The target is a DUF2442 domain-containing protein, and the sequence below may be only one domain of it. The binder is an antibody Fv, a heavy-chain and a light-chain variable domain.

Target: MDHAPILVHRIAPTGGRRVVIRIRGVDTVLGVAFSDQDLIEFLRRLDVPGPEDLVLGDSEVIAWQGGKPHVYEERDDV

Starting design: VH: QVQLVQSGAEVKETGESLNISCKVSGNSFTSYWISWVRQMPGNGLEWMGRINAGDSETNYRPSFQGHVTISADKSTSTAYLQWRSLKASDTAMYYCARAAAEDDSDSDEGSPFDIWGQGTMVTVSS VL: EIVMTQSPLTLPVTPGAPASISCRSSQSLIYRIGLKVLDWYLQKPGQSPQLLIYLNKIRASGVPDRFSGSGSGTDFTLKISRVEAEDVGVYYCMQSYKGYDFGQGTRLEIK

Structure prediction before any mutation:
């Protein structure tokens, strides 16, 4: 209960964010998301109820690691 | 790329000790749970226990607690399954299998038991 | 410990026909937010087990799309839409929700 089961890793050097399910100390990779829709589809494939609400509603069950929520590529600021 | 390579077949007598090994090649050993799974002749699969190769946290199925010891050596990237005193009922095929631990943030592999060793046959005669 | 019960224990199938393997758990395998913590393995003759499906729905790398998982709670099914000769072996379900418990296995045979 104290930690999120869905982990969205930092933005990869190649773009996108790895999505991981954490259950009792074991991490299972779902894939690389390039958008909120990709993340929603990962959860829908697993028959998770209300995946849009979880992702778009900033549910605590999703931990965004190393980057801002809903951002999947580094900005080109130069 | 990751391979789990187990030690060779063993023929032993009741009461002898035994240590079999599972060497992990390729990726970082400390990022994995290594499980041991028994398959008695003509029977199905039975999980025995696991070790987190990073911090040595160890969990056993209660029926194996005290009968076997699971350990790991980071310097050789090897997990071990050990008996102090073998029984005839220990005759079986033994597999190691890996799962990703919580601190494996950059791996593309993270399934429950996605990679298995080739198996080590242990035969214990009376 | 969760008791995993498979049926049938032996499944003879004509090549090209569909196959279904049932797996029932003594406890619900639903973990937070509806995750179904049930995996499927195949052990081909003379080989180590190999992962087929995890979290009930995700095919492992290299697994053909004729394999699919379904079910929830305590009742799960592995389906093979068209059995091929290479599918021969023993299929195991495994719960990884609380510890690890395998079903007793289903031997798929070509008849």
């Amino acid at each position: 209960m104290d930690h999120a089961p869905i982990l969205v890793h930092r933005i990869a050097p190649t773009g996108g964010r790895r999505v991981v399910i954490r259950i009792r100390g074991v991490d299972t990779v779902l894939g690389v998301a390039f958008s909120d829709q990709d993340l929603i589809e990962f959860l829908r494939r697993l028959d998770v109820p209300g995946p849009e609400d979880l992702v778009l509603g900033d549910s605590e069950v999703i931990a965004w690691q190393g980057g801002k929520p809903h951002v999947y590529e580094e900005r080109d600021d130069v | 790329q990751v391979q789990l390579v187990q030690s060779g077949a063993e023929v032993k007598e009741t009461g002898e000790s035994l240590n079999i090994s599972c060497k992990v090649s390729g990726n970082s050993f400390t990022s994995y749970w290594i499980s041991w799974v028994r398959q008695m002749p003509g029977n199905g699969l039975e999980w025995m226990g696991r070790i987190n190769a990073g911090d040595s946290e160890t969990n056993y199925r209660p029926s194996f607690q005290g009968h076997v010891t699971i350990s790991a050596d980071k310097s050789t990237s090897t997990a071990y399954l050990q008996w102090r005193s073998l029984k005839a009922s220990d005759t079986a095929m033994y597999y190691c299998a890996r799962a990703a631990a919580e601190d494996d943030s950059d791996s593309d592999e993270g399934s429950p038991f996605d990679i298995w060793g080739q198996g080590t046959m242990v035969t214990v005669s009376s | 410990e969760i008791v995993m019960t498979q049926s049938p224990l032996t499944l003879p199938v004509t090549p090209g026909a569909p196959a279904s393997i049932s797996c029932r758990s003594s406890q619900s395998l639903i973990y937070r937010i509806g995750l179904k913590v049930l995996d499927w393995y195949l052990q081909k003759p003379g080989q180590s087990p190999q992962l087929l499906i995890y979290l009930n729905k995700i095919r492992a790398s290299g697994v053909p799309d004729r394999f699919s998982g379904s079910g929830s709670g305590t009742d799960f099914t592995l389906k093979i839409s068209r059995v091929e000769a290479e599918d021969v072996g023993v299929y195991y379900c495994m719960q990884s929700y609380k510890g690890y418990d395998f079903g007793q296995g289903t031997r798929l045979e070509i008849k």

Numbering runs sequentially along each chain as shown, not by an antibody scheme. The site is mostly strand and loop. Target residues I6, I21, I23, V26, V48 and V61 offer greasy surface; R18, R22, R24 and R45 bring positive charge; D27 and D47 bring negative charge. In the starting design, heavy-chain CDR-H3 runs beside the target's R18, R22, G25, D27 and V29. Light-chain CDR-L1 and CDR-L2 cover I6, I21, I23, L46 and D47, while CDR-L3 sits near R24.

No antibody described here has been made or tested: the structures are models, and every effect on binding is a prediction.

The first candidate carries heavy-chain G110Y + S111T and light-chain Y31T. In the working design, G110 pairs backbone to backbone with the target's V29, S111 lies lightly against D27 and T28, and Y31 packs on I23. Incorporating G110Y + S111T + Y31T is predicted to reduce affinity greatly. The model settles on no reliable pose, so no new contacts can be read. Losing the aromatic ring over I23 may contribute, but the mutations are not separated. The working design stays.

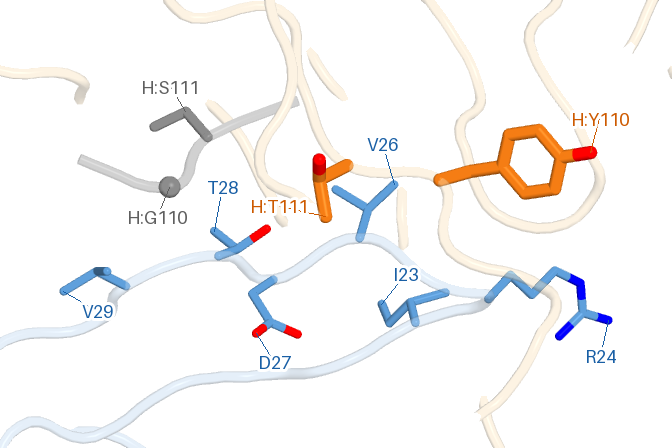
Heavy-chain G110Y and S111T near target residues I23, R24, V26, D27, T28 and V29, laid onto the earlier design's pose, with old side chains gray, new ones orange and target residues blue. Here and below, any dashes link polar atoms that lie close in one sampled model; only those that persist from model to model count as bonds in the text.

Next come heavy-chain S105N and light-chain L55P + Y100L. S105, in CDR-H3, has no lasting contact with the target; L55, in CDR-L2, packs on I21 and L46; Y100, in CDR-L3, grazes V26. Change: S105N + L55P + Y100L. Predicted effect on the binder's hold on the target: much looser. Again the complex cannot be placed with confidence. Proline is a smaller greasy side chain than leucine, so poorer cover of I21 and L46 is one possible reason. The working design is unchanged.

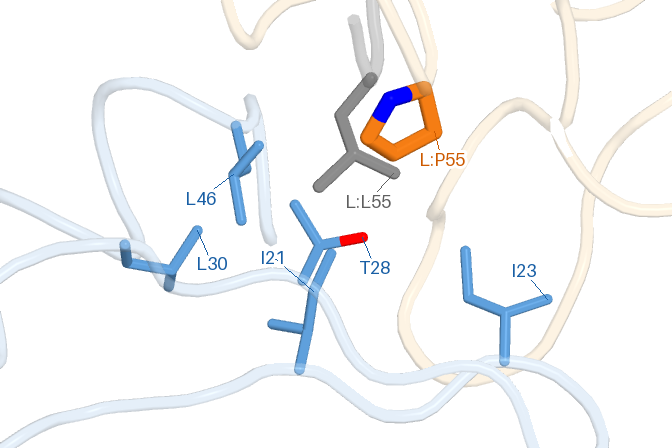
Light-chain L55P near target residues I21, I23, T28, L30 and L46.

The following candidate is all light-chain: Y31T + K36Q + Y97T. Y31 packs on the target's I23, the K36 side chain hydrogen-bonds to the backbone of D47, and the backbone of Y97 hydrogen-bonds to R24. With Y31T + K36Q + Y97T, the computed affinity of the binder for the target falls sharply. The replacements' contacts stay unknown, because the modelled pose is unreliable. K36Q removes a positive charge near acidic D47, which may hurt, though the blame cannot be divided. This candidate is set aside.

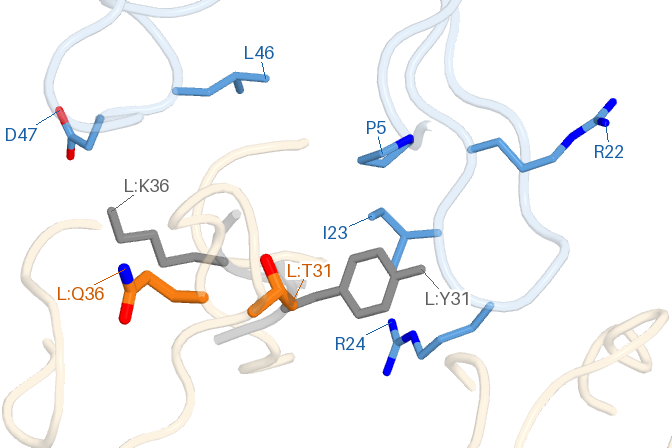
Light-chain Y31T and K36Q near target residues P5, R22, I23, R24, L46 and D47.

Light-chain Y31I + K57L is next. Y31 still packs on I23; K57, in CDR-L2, packs on R45 and L46 and forms a salt bridge with D47. Incorporating Y31I + K57L is predicted to reduce affinity, a plain loss. I31 now only skims I23, and L57 keeps L46 but cannot pair with D47's charge, a likely cost. The binder also shifts: heavy-chain W33 and A100 lose their hydrogen bonds to G25 and D27, while heavy-chain E109 gains a salt bridge with R24. The working design carries on without these mutations.

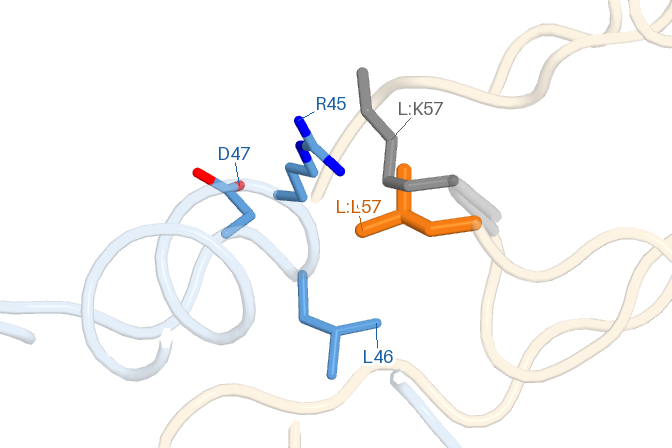
Light-chain K57L near target residues R45, L46 and D47.

A single light-chain mutation follows, K98R in CDR-L3, where K98 lies only loosely against the target's R24. Change: K98R. Predicted effect on the binder's hold on the target: neither tighter nor looser. R98 touches R24 just as lightly. Both side chains are long and positively charged, which probably explains the tie. K98 is retained.

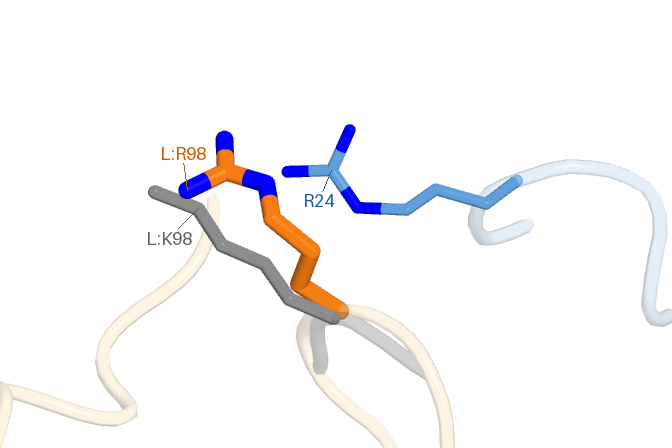
Light-chain K98R near target residue R24.

Light-chain R32N + K36R + Y100K comes next. The R32 side chain hydrogen-bonds to the backbone of the target's H3 and packs on P5; K36 reaches the backbone of D47; Y100 brushes V26. With R32N + K36R + Y100K, the affinity of the binder for the target is expected to fall heavily. N32 keeps P5 but loses H3, perhaps because asparagine is shorter. R36 preserves the bond to D47's backbone, and K100 finds no lasting contact. The pose moves as well, costing heavy-chain W33 and A100 their bonds to G25 and D27. The working design remains as it was.

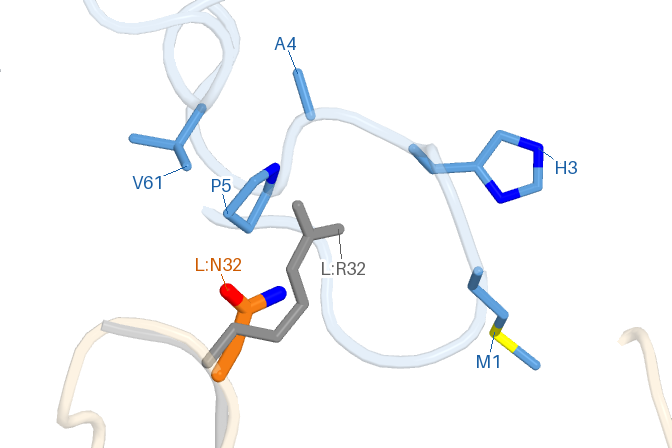
Light-chain R32N near target residues M1, H3, A4, P5 and V61.

Now heavy-chain S105L pairs with light-chain G34F. S105 still makes no steady contact, and G34, in CDR-L1, lies close to L46, D47 and P49. Incorporating S105L + G34F is predicted to reduce affinity by a wide margin. F34 does pack on I6, V48, P49 and V61, yet neighboring light-chain I33 gives up I6, V48 and L54. The bulky ring may be displacing a side chain that already fits. L105 merely grazes R10. Neither mutation is kept.

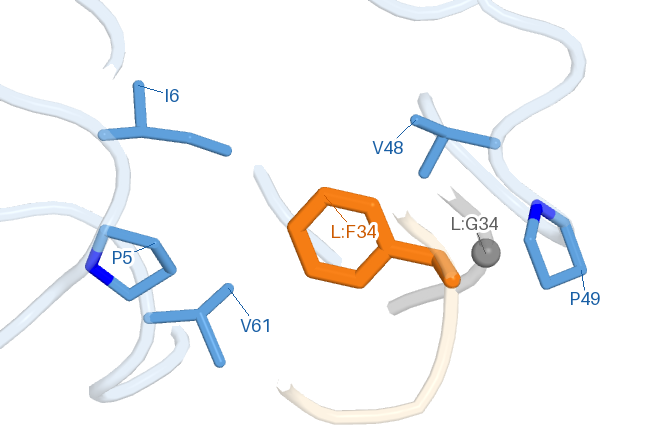
Light-chain G34F near target residues P5, I6, V48, P49 and V61.

Light-chain Y31W + G34T + V37M stays within CDR-L1. Y31 and V37 both pack on the target's I23, and G34 sits close to L46, D47 and P49. Change: Y31W + G34T + V37M. Predicted effect on the binder's hold on the target: far looser. No trustworthy pose emerges. All three replacements are larger than the residues they replace, so crowding is a reasonable suspicion, but no more than that. The working design holds.

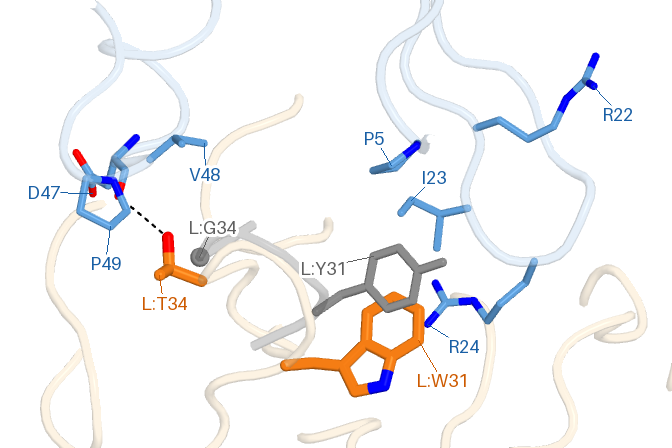
Light-chain Y31W and G34T near target residues P5, R22, I23, R24, D47, V48 and P49.

The next candidate joins heavy-chain S105T to light-chain G34P + L35Y. S105 has no settled partner, G34 has its light contacts with L46, D47 and P49, and L35 packs on I21. With S105T + G34P + L35Y, the modelled affinity of the binder for the target drops steeply. The predicted complex is too uncertain to show what the new side chains do. Tyrosine is bulkier and more polar than leucine, which may suit I21 poorly. The working design is not replaced.

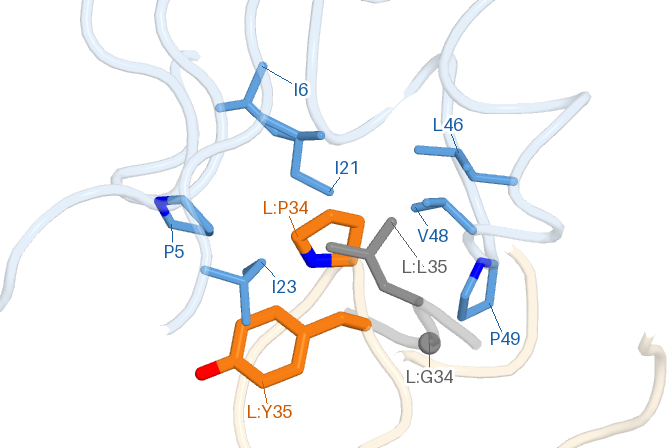
Light-chain L35Y and G34P near target residues P5, I6, I21, I23, L46, V48 and P49.

Heavy-chain E102K is tried alone. E102, in CDR-H3, packs on the target's R22 and G25, and its side chain hydrogen-bonds to the backbone of G25. Incorporating E102K is predicted to reduce affinity, clearly but not drastically. K102 only skims R22 and D27, and the bond to G25 is gone. Placing a positive charge beside R22 is the likely problem. E102 stays.

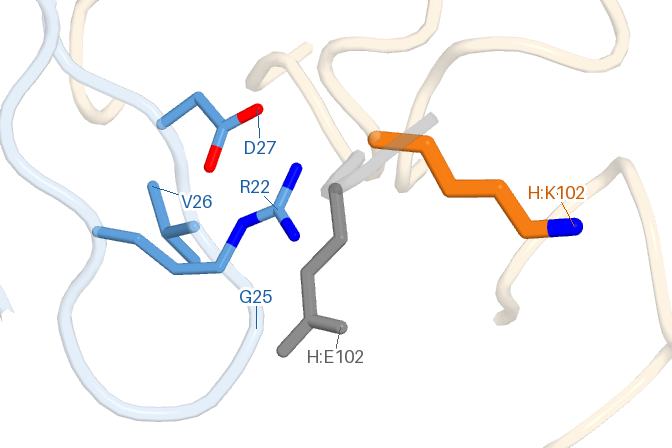
Heavy-chain E102K near target residues R22, G25, V26 and D27.

Heavy-chain S105P is also tested by itself, at the CDR-H3 position with no steady target contact. Change: S105P. Predicted effect on the binder's hold on the target: tighter. P105 lies lightly against R10 and R18, while E102 stops packing on R22. These contacts do not explain the gain; proline's stiffness may steady the loop. S105P enters the working design.

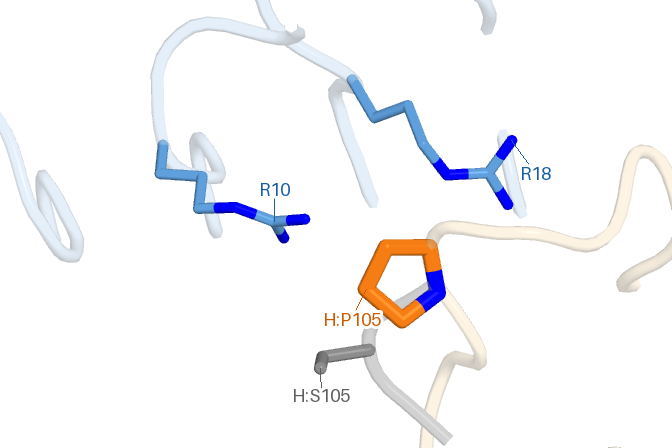
Heavy-chain S105P near target residues R10 and R18, with the old binder laid onto the new pose.

On that background come heavy-chain G110Q and light-chain S96D. G110 pairs through its backbone with the target's V29; S96, in CDR-L3, has no steady contact. With G110Q + S96D, the affinity of the binder for the target rises in the prediction. Q110 keeps the backbone pairing and adds packing on V29. D96 forms a salt bridge and a backbone hydrogen bond with R24, and light-chain G99 gains a backbone hydrogen bond there too. Opposite charges at R24 plausibly help, though the mutations arrive together. Both join the working design.

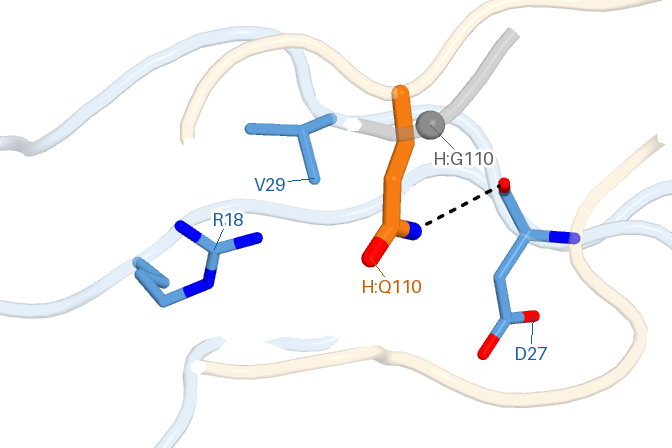
Heavy-chain G110Q near target residues R18, D27 and V29.

Light-chain I33L + G99H + Y100R follows. I33 packs on the target's I6, V48 and V61, the G99 backbone hydrogen-bonds to R24, and Y100 lightly touches R24 and V26. Incorporating I33L + G99H + Y100R is predicted to reduce affinity severely. L33 keeps its packing, but H99 and R100 have no steady contact, and heavy-chain R50 loses its bond to the backbone of R24. Another positive charge near R24 may be unwelcome. The working design keeps I33, G99 and Y100.

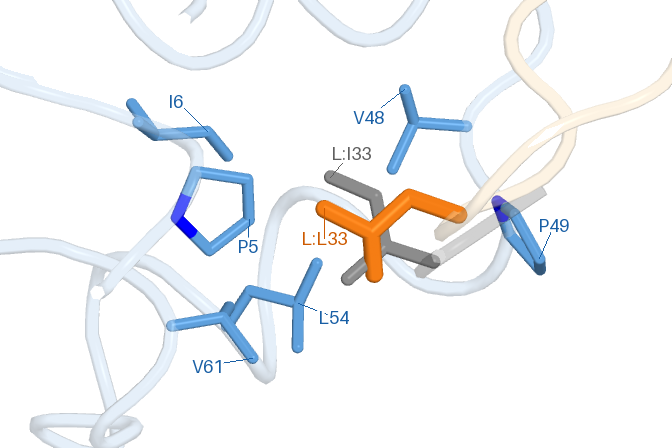
Light-chain I33L near target residues P5, I6, V48, P49, L54 and V61.

Heavy-chain A100P + Q110G + P112L comes next, returning position 110 to glycine. A100 packs on the target's D27 and pairs with its backbone, Q110 packs on V29 and pairs with its backbone, and P112 grazes T28. Change: A100P + Q110G + P112L. Predicted effect on the binder's hold on the target: tighter. P100 and G110 keep their backbone bonds but lose the packing. L112 now packs on V26, a sensible greasy match. E102 gains a salt bridge with R22, while heavy-chain D103 loses H9 and R18. The gain belongs to the set, and all three mutations carry forward.

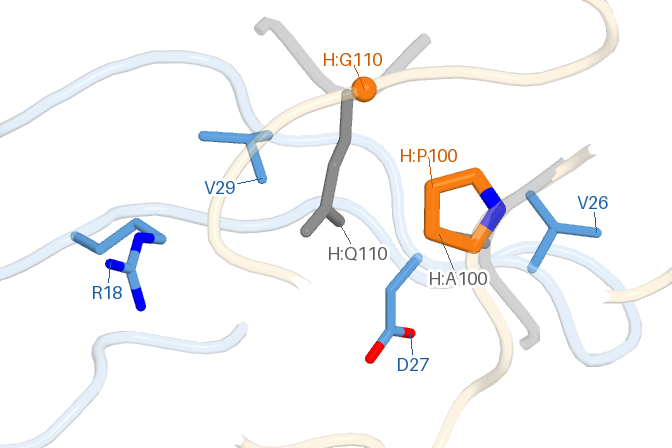
Heavy-chain Q110G and A100P near target residues R18, V26, D27 and V29.

Heavy-chain E102Y is tried alone on this design. E102 now has its salt bridge and packing with the target's R22, plus hydrogen bonds to G25. With E102Y, the predicted affinity of the binder for the target stays about where it was. Y102 only brushes R22 and D27. D103 regains H9, which may offset part of the loss, but the contacts do not fully account for the tie. E102 remains.

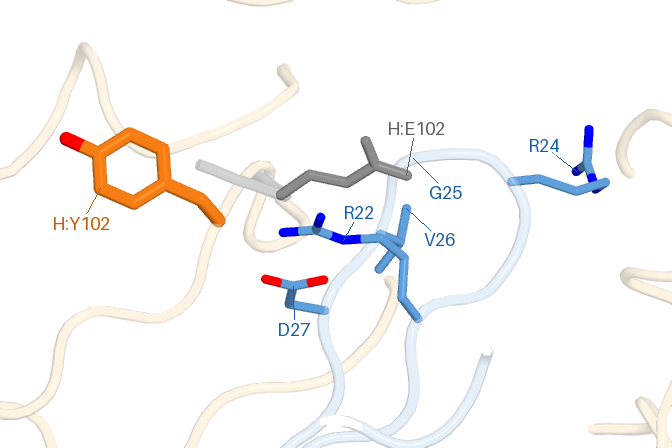
Heavy-chain E102Y near target residues R22, R24, G25, V26 and D27.

The best design is therefore the one carrying heavy-chain A100P + S105P + P112L and light-chain S96D, with heavy-chain G110 as at the start. Its predicted affinity is far better than the starting design's, and its modelled interface is confident.

Final design: VH: QVQLVQSGAEVKETGESLNISCKVSGNSFTSYWISWVRQMPGNGLEWMGRINAGDSETNYRPSFQGHVTISADKSTSTAYLQWRSLKASDTAMYYCARAPAEDDPDSDEGSLFDIWGQGTMVTVSS VL: EIVMTQSPLTLPVTPGAPASISCRSSQSLIYRIGLKVLDWYLQKPGQSPQLLIYLNKIRASGVPDRFSGSGSGTDFTLKISRVEAEDVGVYYCMQDYKGYDFGQGTRLEIK

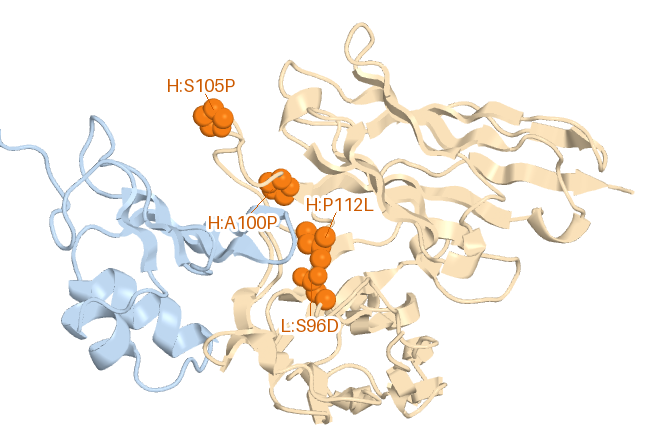
The whole final complex, with the target pale blue, the binder pale orange and the side chains that differ from the start shown as orange spheres.

What the predictions favor for this target is a greasy light-chain surface framed by well-placed charge. Light-chain Y31, I33 and L55 cover I23, the I6/V48/V61 patch, and I21 with L46. Threonine, isoleucine and tryptophan at 31 appear only in losing combinations, so keeping tyrosine is prudent rather than proven. Glycine at light-chain 34 also looks worth keeping: phenylalanine, threonine and proline all sit in losing sets.

Near D47, the predictions favor positive side chains at light-chain 36 and 57. Near R24, they favor an acid at light-chain 96, with the small G99 and aromatic Y100 left in place; lysine or arginine at 100 occurs only in losing sets. At light-chain 98, lysine and arginine are interchangeable.

In CDR-H3, position 102 accepts glutamate or tyrosine but not lysine, beside R22. Proline at 105 is the clearest isolated gain, though its contacts do not say why. Position 110 needs its backbone pairing with V29 more than any particular side chain: glycine and glutamine both appear in improved designs, while tyrosine appears in a losing set. Leucine at 112 suits V26, with its share of the gain unresolved. Above all, avoid adding positive charge beside R22 or R24, or bulk where CDR-L1 already fits closely.